# Side-chain edits in a nanobody against a Methylophaga magnesium transporter

The target is a magnesium transporter from Methylophaga.

Target sequence: MIFLIFTEEGLLEAAEEIEQHQASVWINPTLENNTVIENLSKAGCAISVLLDEIDANNEKAVMQALTHVESQTTDTEIYVELS

Starting nanobody, numbered sequentially along the chain: EVQLVESGGGLVQPGGSLTLSCAASGFSISGLIMAWYRQAPGKKRELVAGITARGKTVYMDSVKGRFTISRDNAKNSVYLQMNSLRAEDTAVYYCATLYEELDEDDGGLHEYVLWGQGTLVTVSS

Co-folded model of the target and the binder:
Amino acid sequence: MIFLIFTEEGLLEAAEEIEQHQASVWINPTLENNTVIENLSKAGCAISVLLDEIDANNEKAVMQALTHVESQTTDTEIYVELS
Amino acid sequence: EVQLVESGGGLVQPGGSLTLSCAASGFSISGLIMAWYRQAPGKKRELVAGITARGKTVYMDSVKGRFTISRDNAKNSVYLQMNSLRAEDTAVYYCATLYEELDEDDGGLHEYVLWGQGTLVTVSS
């Protein structure tokens, strides 16, 4: 199970489900040092950081990010946390 | 000309189901990410579901388990099966892709989001 998280609000909303499922999480670079991410990593969740900051309102950037994340995983489903 | 055309929208009661279709013309969807976006009144347009060239699926959290995206490359079409519809699913639904074409003025490839015209889904009692 993979989560793609763009904002701190989205991270907070998904954090319990991410930990419960021991999910892999892809995050915007500005979230890399967030305390929630540190806690998820300590709990055994895999953390990956996107190369560029993605604005969830930029449809081109979101679709490019999805293509990239898809190339890095064998999972069949990706969940995107939007506001 | 290249275009995406959505169909299948309509009025449905809460708990009902609809299937949306998106037909592409002027290009092949093979090798392209295809997506459904929606825009509710007063809200920003948001990603609902996507399907990659390899068939991997993406869903916004609020629709997981209720909506299913699929593609049929032979029919050059993408579908969105929507089940257990809720009032908050009311929106105009758009089909979209990342499309690439040669810009004859500078000889470079130009990538942009190609949008359909949209199909209205209304979930109301």
């Amino acid at each position: 199970m993979i989560f793609l998280i763009f904002t701190e609000e989205g991270l907070l909303e998904a954090a319990e489900e991410i930990e419960q499922h021991q999910a892999s999480v892809w995050i915007n670079p500005t979230l890399e040092n967030n305390t929630v991410i540190e806690n998820l990593s300590k709990a055994g969740c895999a953390i990956s950081v996107l190369l560029d900051e993605i604005d969830a309102n930029n449809e081109k950037a979101v679709m490019q990010a999805l293509t990239h994340v898809e190339s890095q995983t064998t999972d069949t489903e990706i969940y995107v946390e939007l506001s | 000309e290249v275009q995406l055309v959505e169909s299948g929208g309509g009025l449905v009661q809460p708990g009902g189901s609809l299937t949306l279709s998106c037909a592409a013309s002027g290009f092949s969807i093979s090798g392209l990410i295809m997506a459904w976006y929606r825009q509710a009144p007063g809200k920003k347009r948001e990603l609902v579901a996507g399907i990659t060239a390899r068939g991997k699926t993406v869903y916004m959290d609020s629709v997981k388990g209720r909506f299913t995206i699929s593609r049929d490359n032979a029919k050059n079409s993408v579908y969105l099966q929507m089940n257990s519809l809720r009032a908050e699913d009311t929106a105009v639904y758009y089909c979209a892709t990342l499309y690439e074409e040669l810009d004859e003025d500078d000889g470079g490839l130009h990538e942009y989001v190609l949008w359909g015209q949209g199909t209205l889904v209304t979930v109301s009692s």

All structures and binding outcomes here come from prediction, not measurement.

## 1. T52Y

Binder T52, in CDR2, rests against E70 of a target helix. T52Y leaves predicted binding about the same and is not kept. The tyrosine reaches target L66 and I78 and hydrogen-bonds to the L66 backbone, but binder I33 loses target M63, perhaps cancelling the gain.

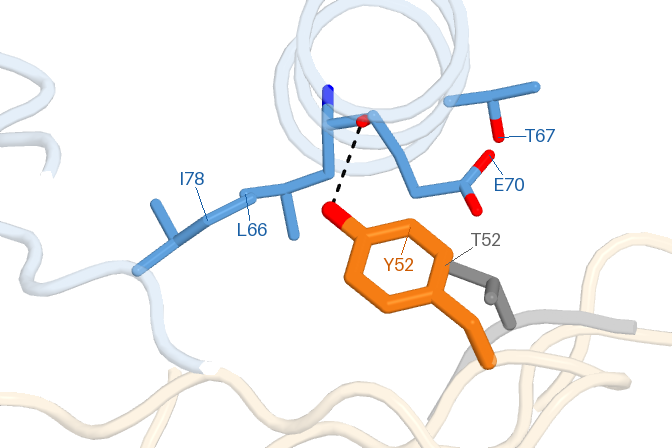
T52Y near target L66, E70 and I78, with the old side chain gray, the new one orange and target residues blue. These views use one predicted model apiece and draw its polar contacts as dashes; the text follows the consensus of the predictions, so the two can differ.

## 2. I33V and A96R

Binder I33 (CDR1) contacts target M63 and L66, while binder A96 (CDR3) grazes M63. The pair is predicted to impair binding severely and is dropped. No reliable pose emerges, and neither edit can be blamed alone.

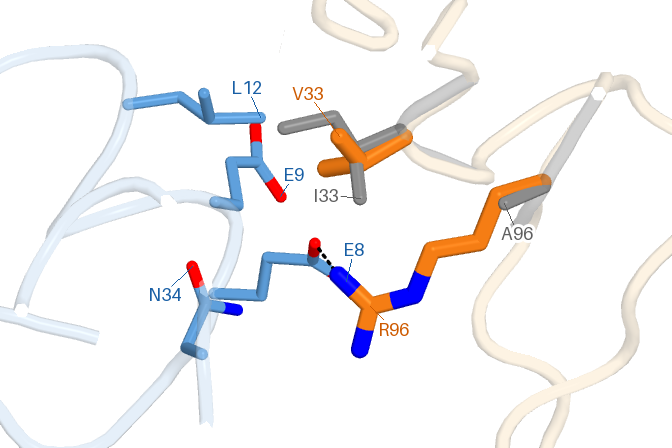
I33V and A96R with target E8, E9, L12 and N34, the previous binder superposed on the new pose.

## 3. T57L

Binder T57, in CDR2, forms backbone-to-backbone hydrogen bonds with target T76 and I78, plus a side-chain bond to the T76 backbone. T57L is expected to enhance affinity greatly and becomes the current lead. Leucine keeps only the backbone pairing, while binder K56 gains a bond to the target D75 backbone. These contacts do not readily explain so large a gain.

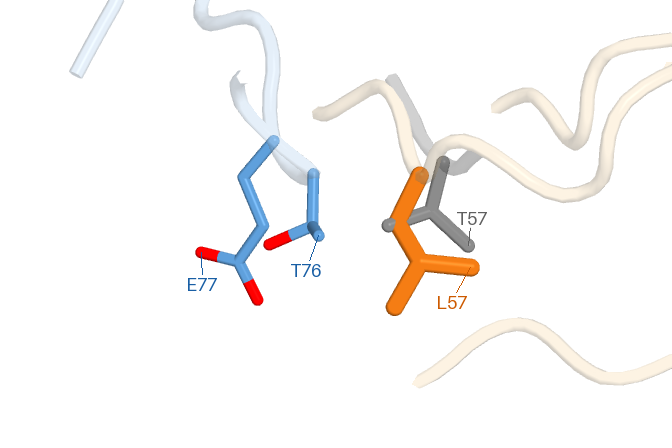
T57L beside target T76 and E77.

## 4. S28T and K56I

Binder S28 (CDR1) has no lasting target contact. Binder K56 (CDR2) touches target E70, T73 and T76 and bonds to the T73 and D75 backbones. The variant is a better predicted binder, and both edits join the current lead. I56 lies against target E70, T76, E77 and I78, and binder R54 gains hydrogen bonds and a salt bridge with E70. Since T28 stays unengaged, hydrophobic packing by I56 is the likelier cause, though it is not tested alone.

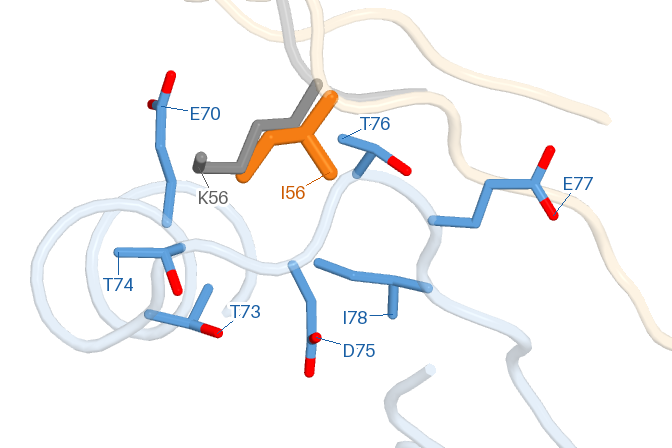
K56I among target E70 and T73 through I78.

## 5. T97Y

Binder T97, in CDR3, only brushes target M63. T97Y is predicted to destabilize the complex greatly and is discarded. The binder cannot be placed with confidence; the bulky ring may disturb the base of CDR3.

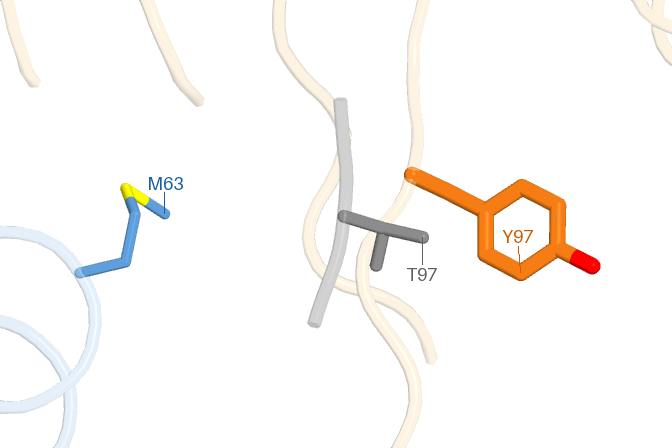
T97Y near target M63.

## 6. I33L and G108E

Binder I33 sits against target M63 and L66, whereas binder G108 (CDR3) makes no consistent contact. Expected affinity is essentially unchanged, so the current lead stands. L33 touches the same two residues, and E108 finds no steady partner.

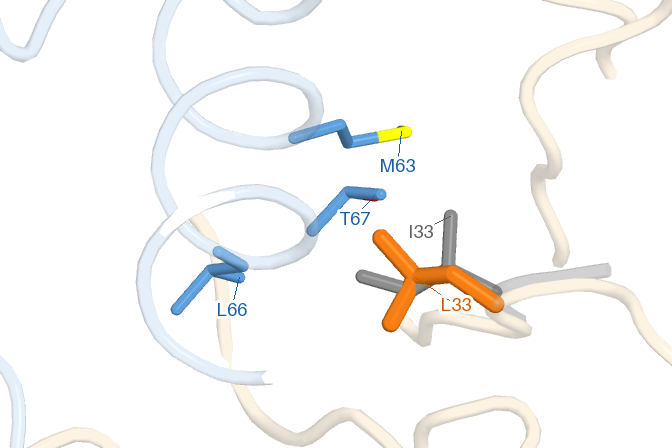
I33L with target M63, L66 and T67.

## 7. I33L

Here the edit to binder I33, over target M63 and L66, is made alone. Predicted binding again holds level, and the edit is not retained. Leucine preserves both contacts, suggesting that this hydrophobic patch accepts either isomer.

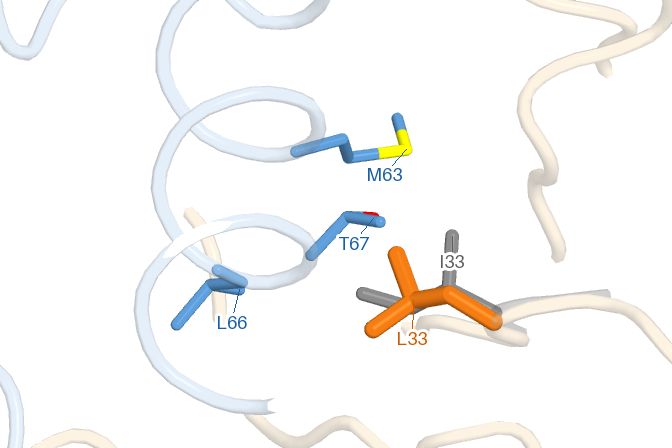
I33L beside target M63, L66 and T67.

## 8. Y59S

Binder Y59, in CDR2, pairs its backbone with target I78 and V80 and leans on target Y79. Y59S gives a poorer predicted binder and is rejected. Serine keeps these contacts and binder M60 gains target V80, but binder K44 and V58 lose target N57 and I78, respectively, and binder D61 loses its backbone bond to V80. The ring may help seat the binder along the target strand.

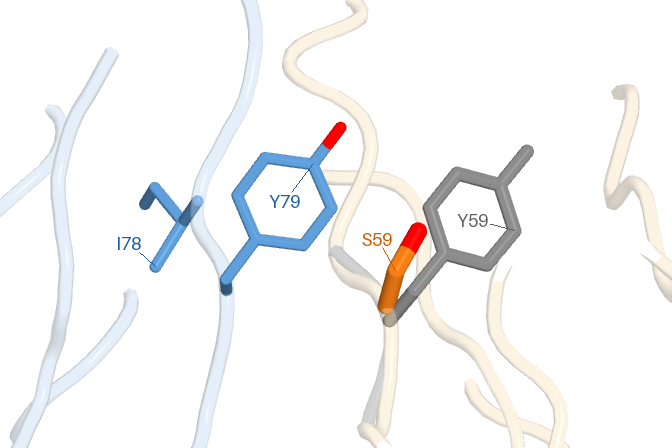
Y59S next to target I78 and Y79.

## 9. T97R and E111Y

In CDR3, binder T97 skims target M63, and binder E111 hydrogen-bonds to target K60 and Q64. Together the edits are expected to reduce affinity sharply, and neither is kept. No dependable pose results. Poor tolerance of bulk at position 97 would fit variant 5, although E111Y may contribute.

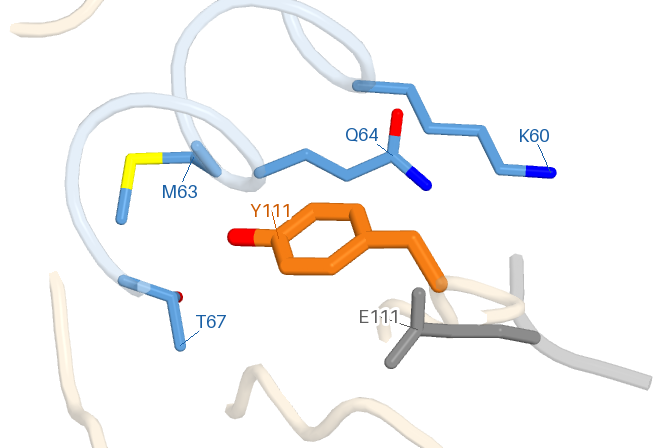
E111Y with target K60, M63, Q64 and T67.

## 10. R54G and L98P

Binder R54 (CDR2) forms a salt bridge with target E70 and hydrogen bonds with E70 and T73. Binder L98 (CDR3) covers target K60, M63 and Q64. This far poorer predicted binder is set aside. Its pose is uncertain, but glycine removes a charge and proline may distort CDR3.

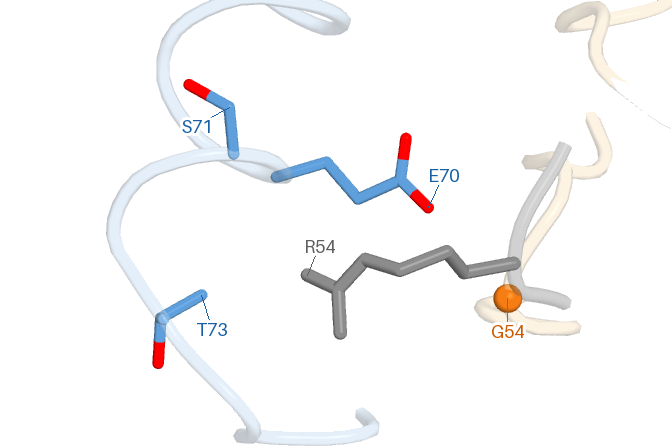
R54G near target E70, S71 and T73.

## 11. Y59K

This edit replaces the ring of binder Y59, which adjoins target Y79. It is predicted to impair binding and is not adopted. Lysine retains the backbone pairing and Y79 contact and adds a salt bridge to target E77. Taken with Y59S, this suggests that the aromatic ring matters more than an extra charge pair.

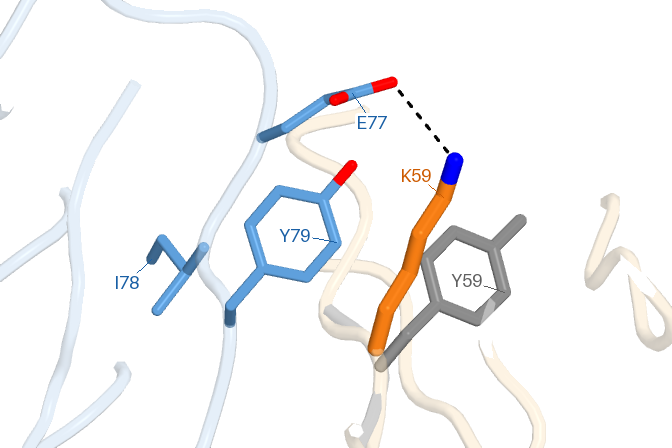
Y59K beside target E77, I78 and Y79.

## 12. I56F, L57R and V58I

In the binder's CDR2, I56 touches target E70 and T76 through I78, L57 pairs with the target backbone, and V58 meets target L66 and I78. The combination is predicted to destabilize the complex severely and is dropped. F56 shifts from target E77 and I78 toward loop residues T73 through D75, while binder R57 and I58 keep the earlier contacts. Binder R54 loses its bond to target T73, and binder K44 loses target N57. Crowding is plausible, but no edit is isolated.

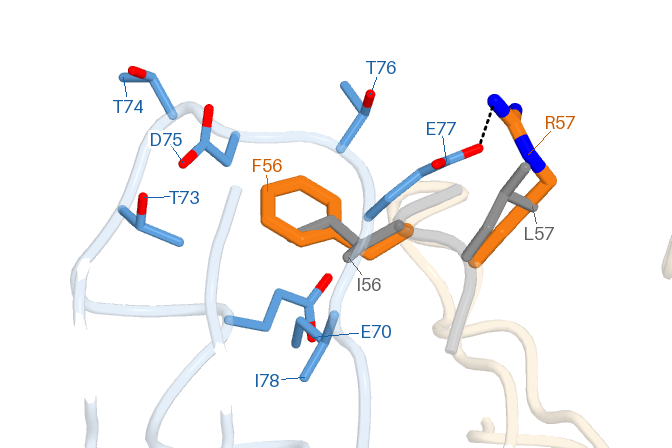
I56F and L57R with target E70 and T73 through I78.

## 13. A53K, R54Q and T97W

Binder A53 (CDR2) grazes target E70, binder R54 forms a salt bridge with it, and binder T97 lies just within reach of target M63. The edits are expected to reduce affinity greatly, leaving the current lead in place. There is no trustworthy pose to inspect, though enlarging position 97 is again a suspect.

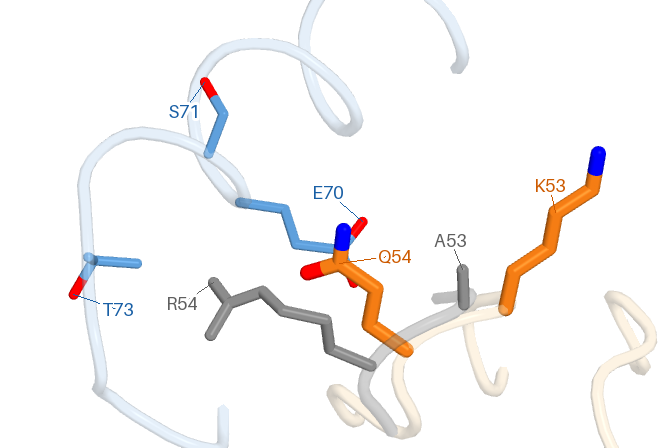
R54Q and A53K near target E70, S71 and T73.

## 14. I33L and G55S

Binder I33 contacts target M63 and L66, and binder G55 (CDR2) lightly touches target E70 and T76. The variant is a comparable predicted binder and is not carried forward. L33 keeps both partners, S55 merely brushes E70, and binder E111 gains packing against target K60 without evident benefit.

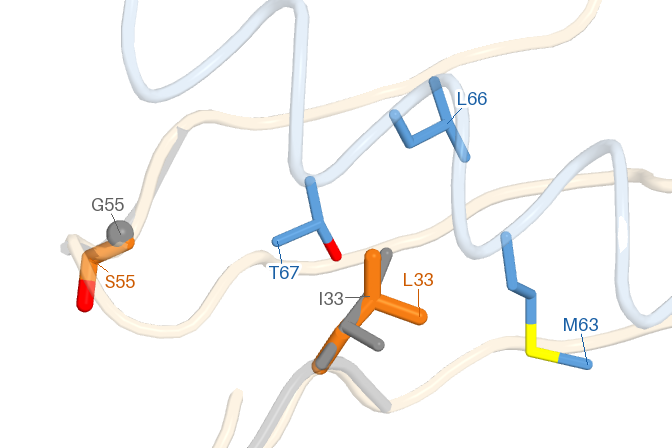
I33L and G55S with target M63, L66 and T67.

## 15. I29V, L32R and I33L

Of these binder CDR1 residues, only I33 steadily engages the target, at M63 and L66. The three edits are predicted to improve binding and all enter the current lead. V29 and R32 make no lasting contact, and L33 keeps only M63. Elsewhere, binder Y37 bonds to the target E59 backbone, and binder L47 and E111 settle against target V80 and K60, respectively. Because I33L alone is neutral, the other edits may help indirectly by adjusting how the binder sits.

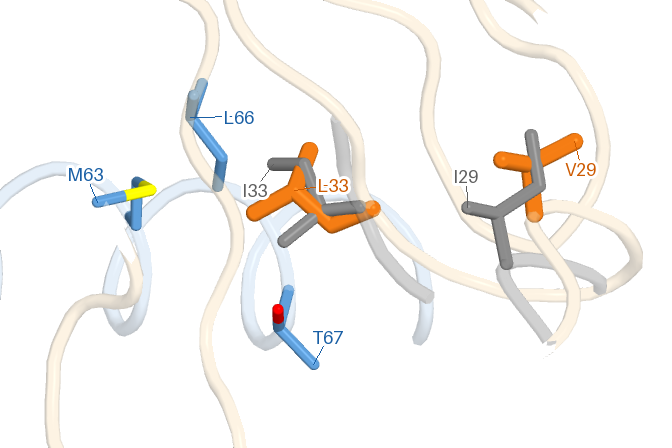
I33L and I29V with target M63, L66 and T67.

## 16. R54Y

Binder R54 holds target E70 through a salt bridge and hydrogen bonds, and also bonds to target T73. R54Y makes little difference to predicted affinity and is not kept. Tyrosine retains only packing and a bond from its own backbone to E70, and binder Y37 loses its bond to target E59. The salt bridge therefore appears dispensable.

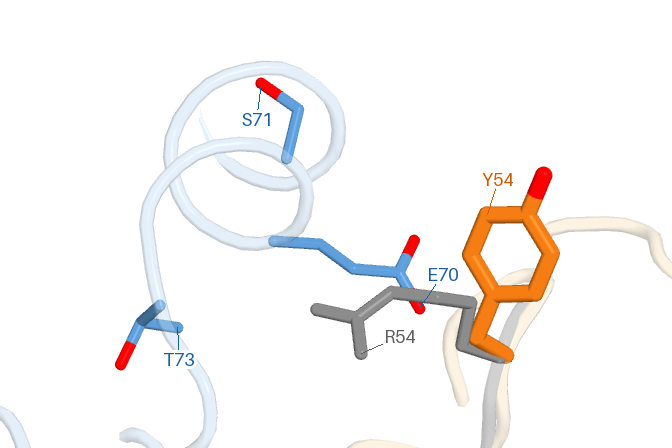
R54Y beside target E70, S71 and T73.

## 17. V58E and A96I

Binder V58 nestles against target L66 and I78, and binder A96 skirts target M63. The result is a much poorer predicted binder, which is discarded. No credible pose is found. A charge on this hydrophobic patch is probably costly, as bulk at position 96 may be.

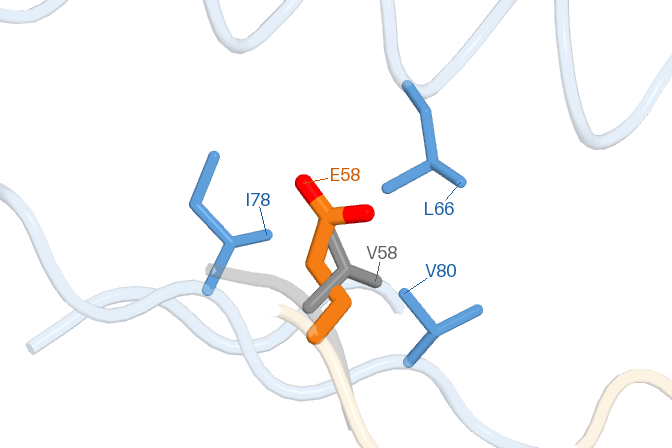
V58E with target L66, I78 and V80.

## 18. I56V, A96Y and V113Y

Binder I56 contacts target E70 and T76 through I78. In the binder's CDR3, A96 brushes target M63 and V113 rests on target K60 and M63. The edits are predicted to impair binding greatly and are rejected. V56 keeps its contacts and Y96 reaches target E59 and M63, but Y113 disengages. Although binder E111 gains a salt bridge to K60, binder Y37 and R45 lose their polar bonds to E59. The two new rings may disrupt the fit against the helix.

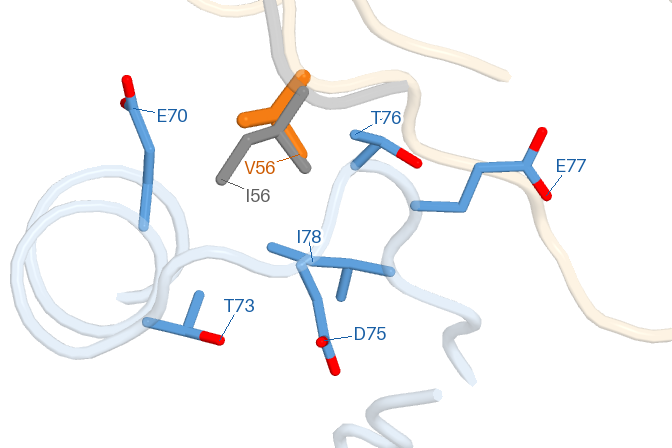
I56V near target E70, T76, E77 and I78.

## Final design and target preferences

The best design is variant 15, a far better predicted binder than the start, with a confidently modelled interface. It carries S28T, I29V, L32R, I33L, K56I and T57L.

Final sequence: EVQLVESGGGLVQPGGSLTLSCAASGFTVSGRLMAWYRQAPGKKRELVAGITARGILVYMDSVKGRFTISRDNAKNSVYLQMNSLRAEDTAVYYCATLYEELDEDDGGLHEYVLWGQGTLVTVSS

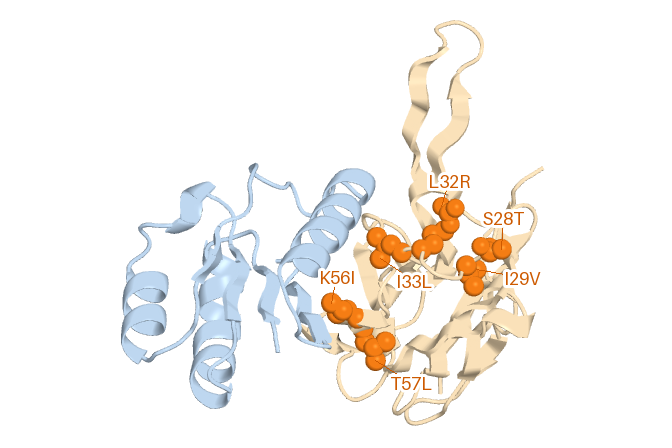
The final complex, with the target pale blue, the binder pale orange and edited side chains as orange spheres.

The predictions favor a CDR2 whose backbone pairs with target T76, I78 and V80. Along that binder segment they favor leucine at 57, tyrosine at 59 and, less certainly, compact hydrophobic residues at 56 and 58. Against the target helix, binder position 33 accepts isoleucine or leucine, and 54 accepts arginine or tyrosine. Binder L98, E111 and V113 cover the surface around target K60, M63 and Q64, while framework Y37 and R45 hold target E59.

The predictions disfavor serine or lysine at binder position 59 and bulk at 97. Larger residues at 96, a charge at 58 and proline at 98 also look risky, although these appear only alongside other edits.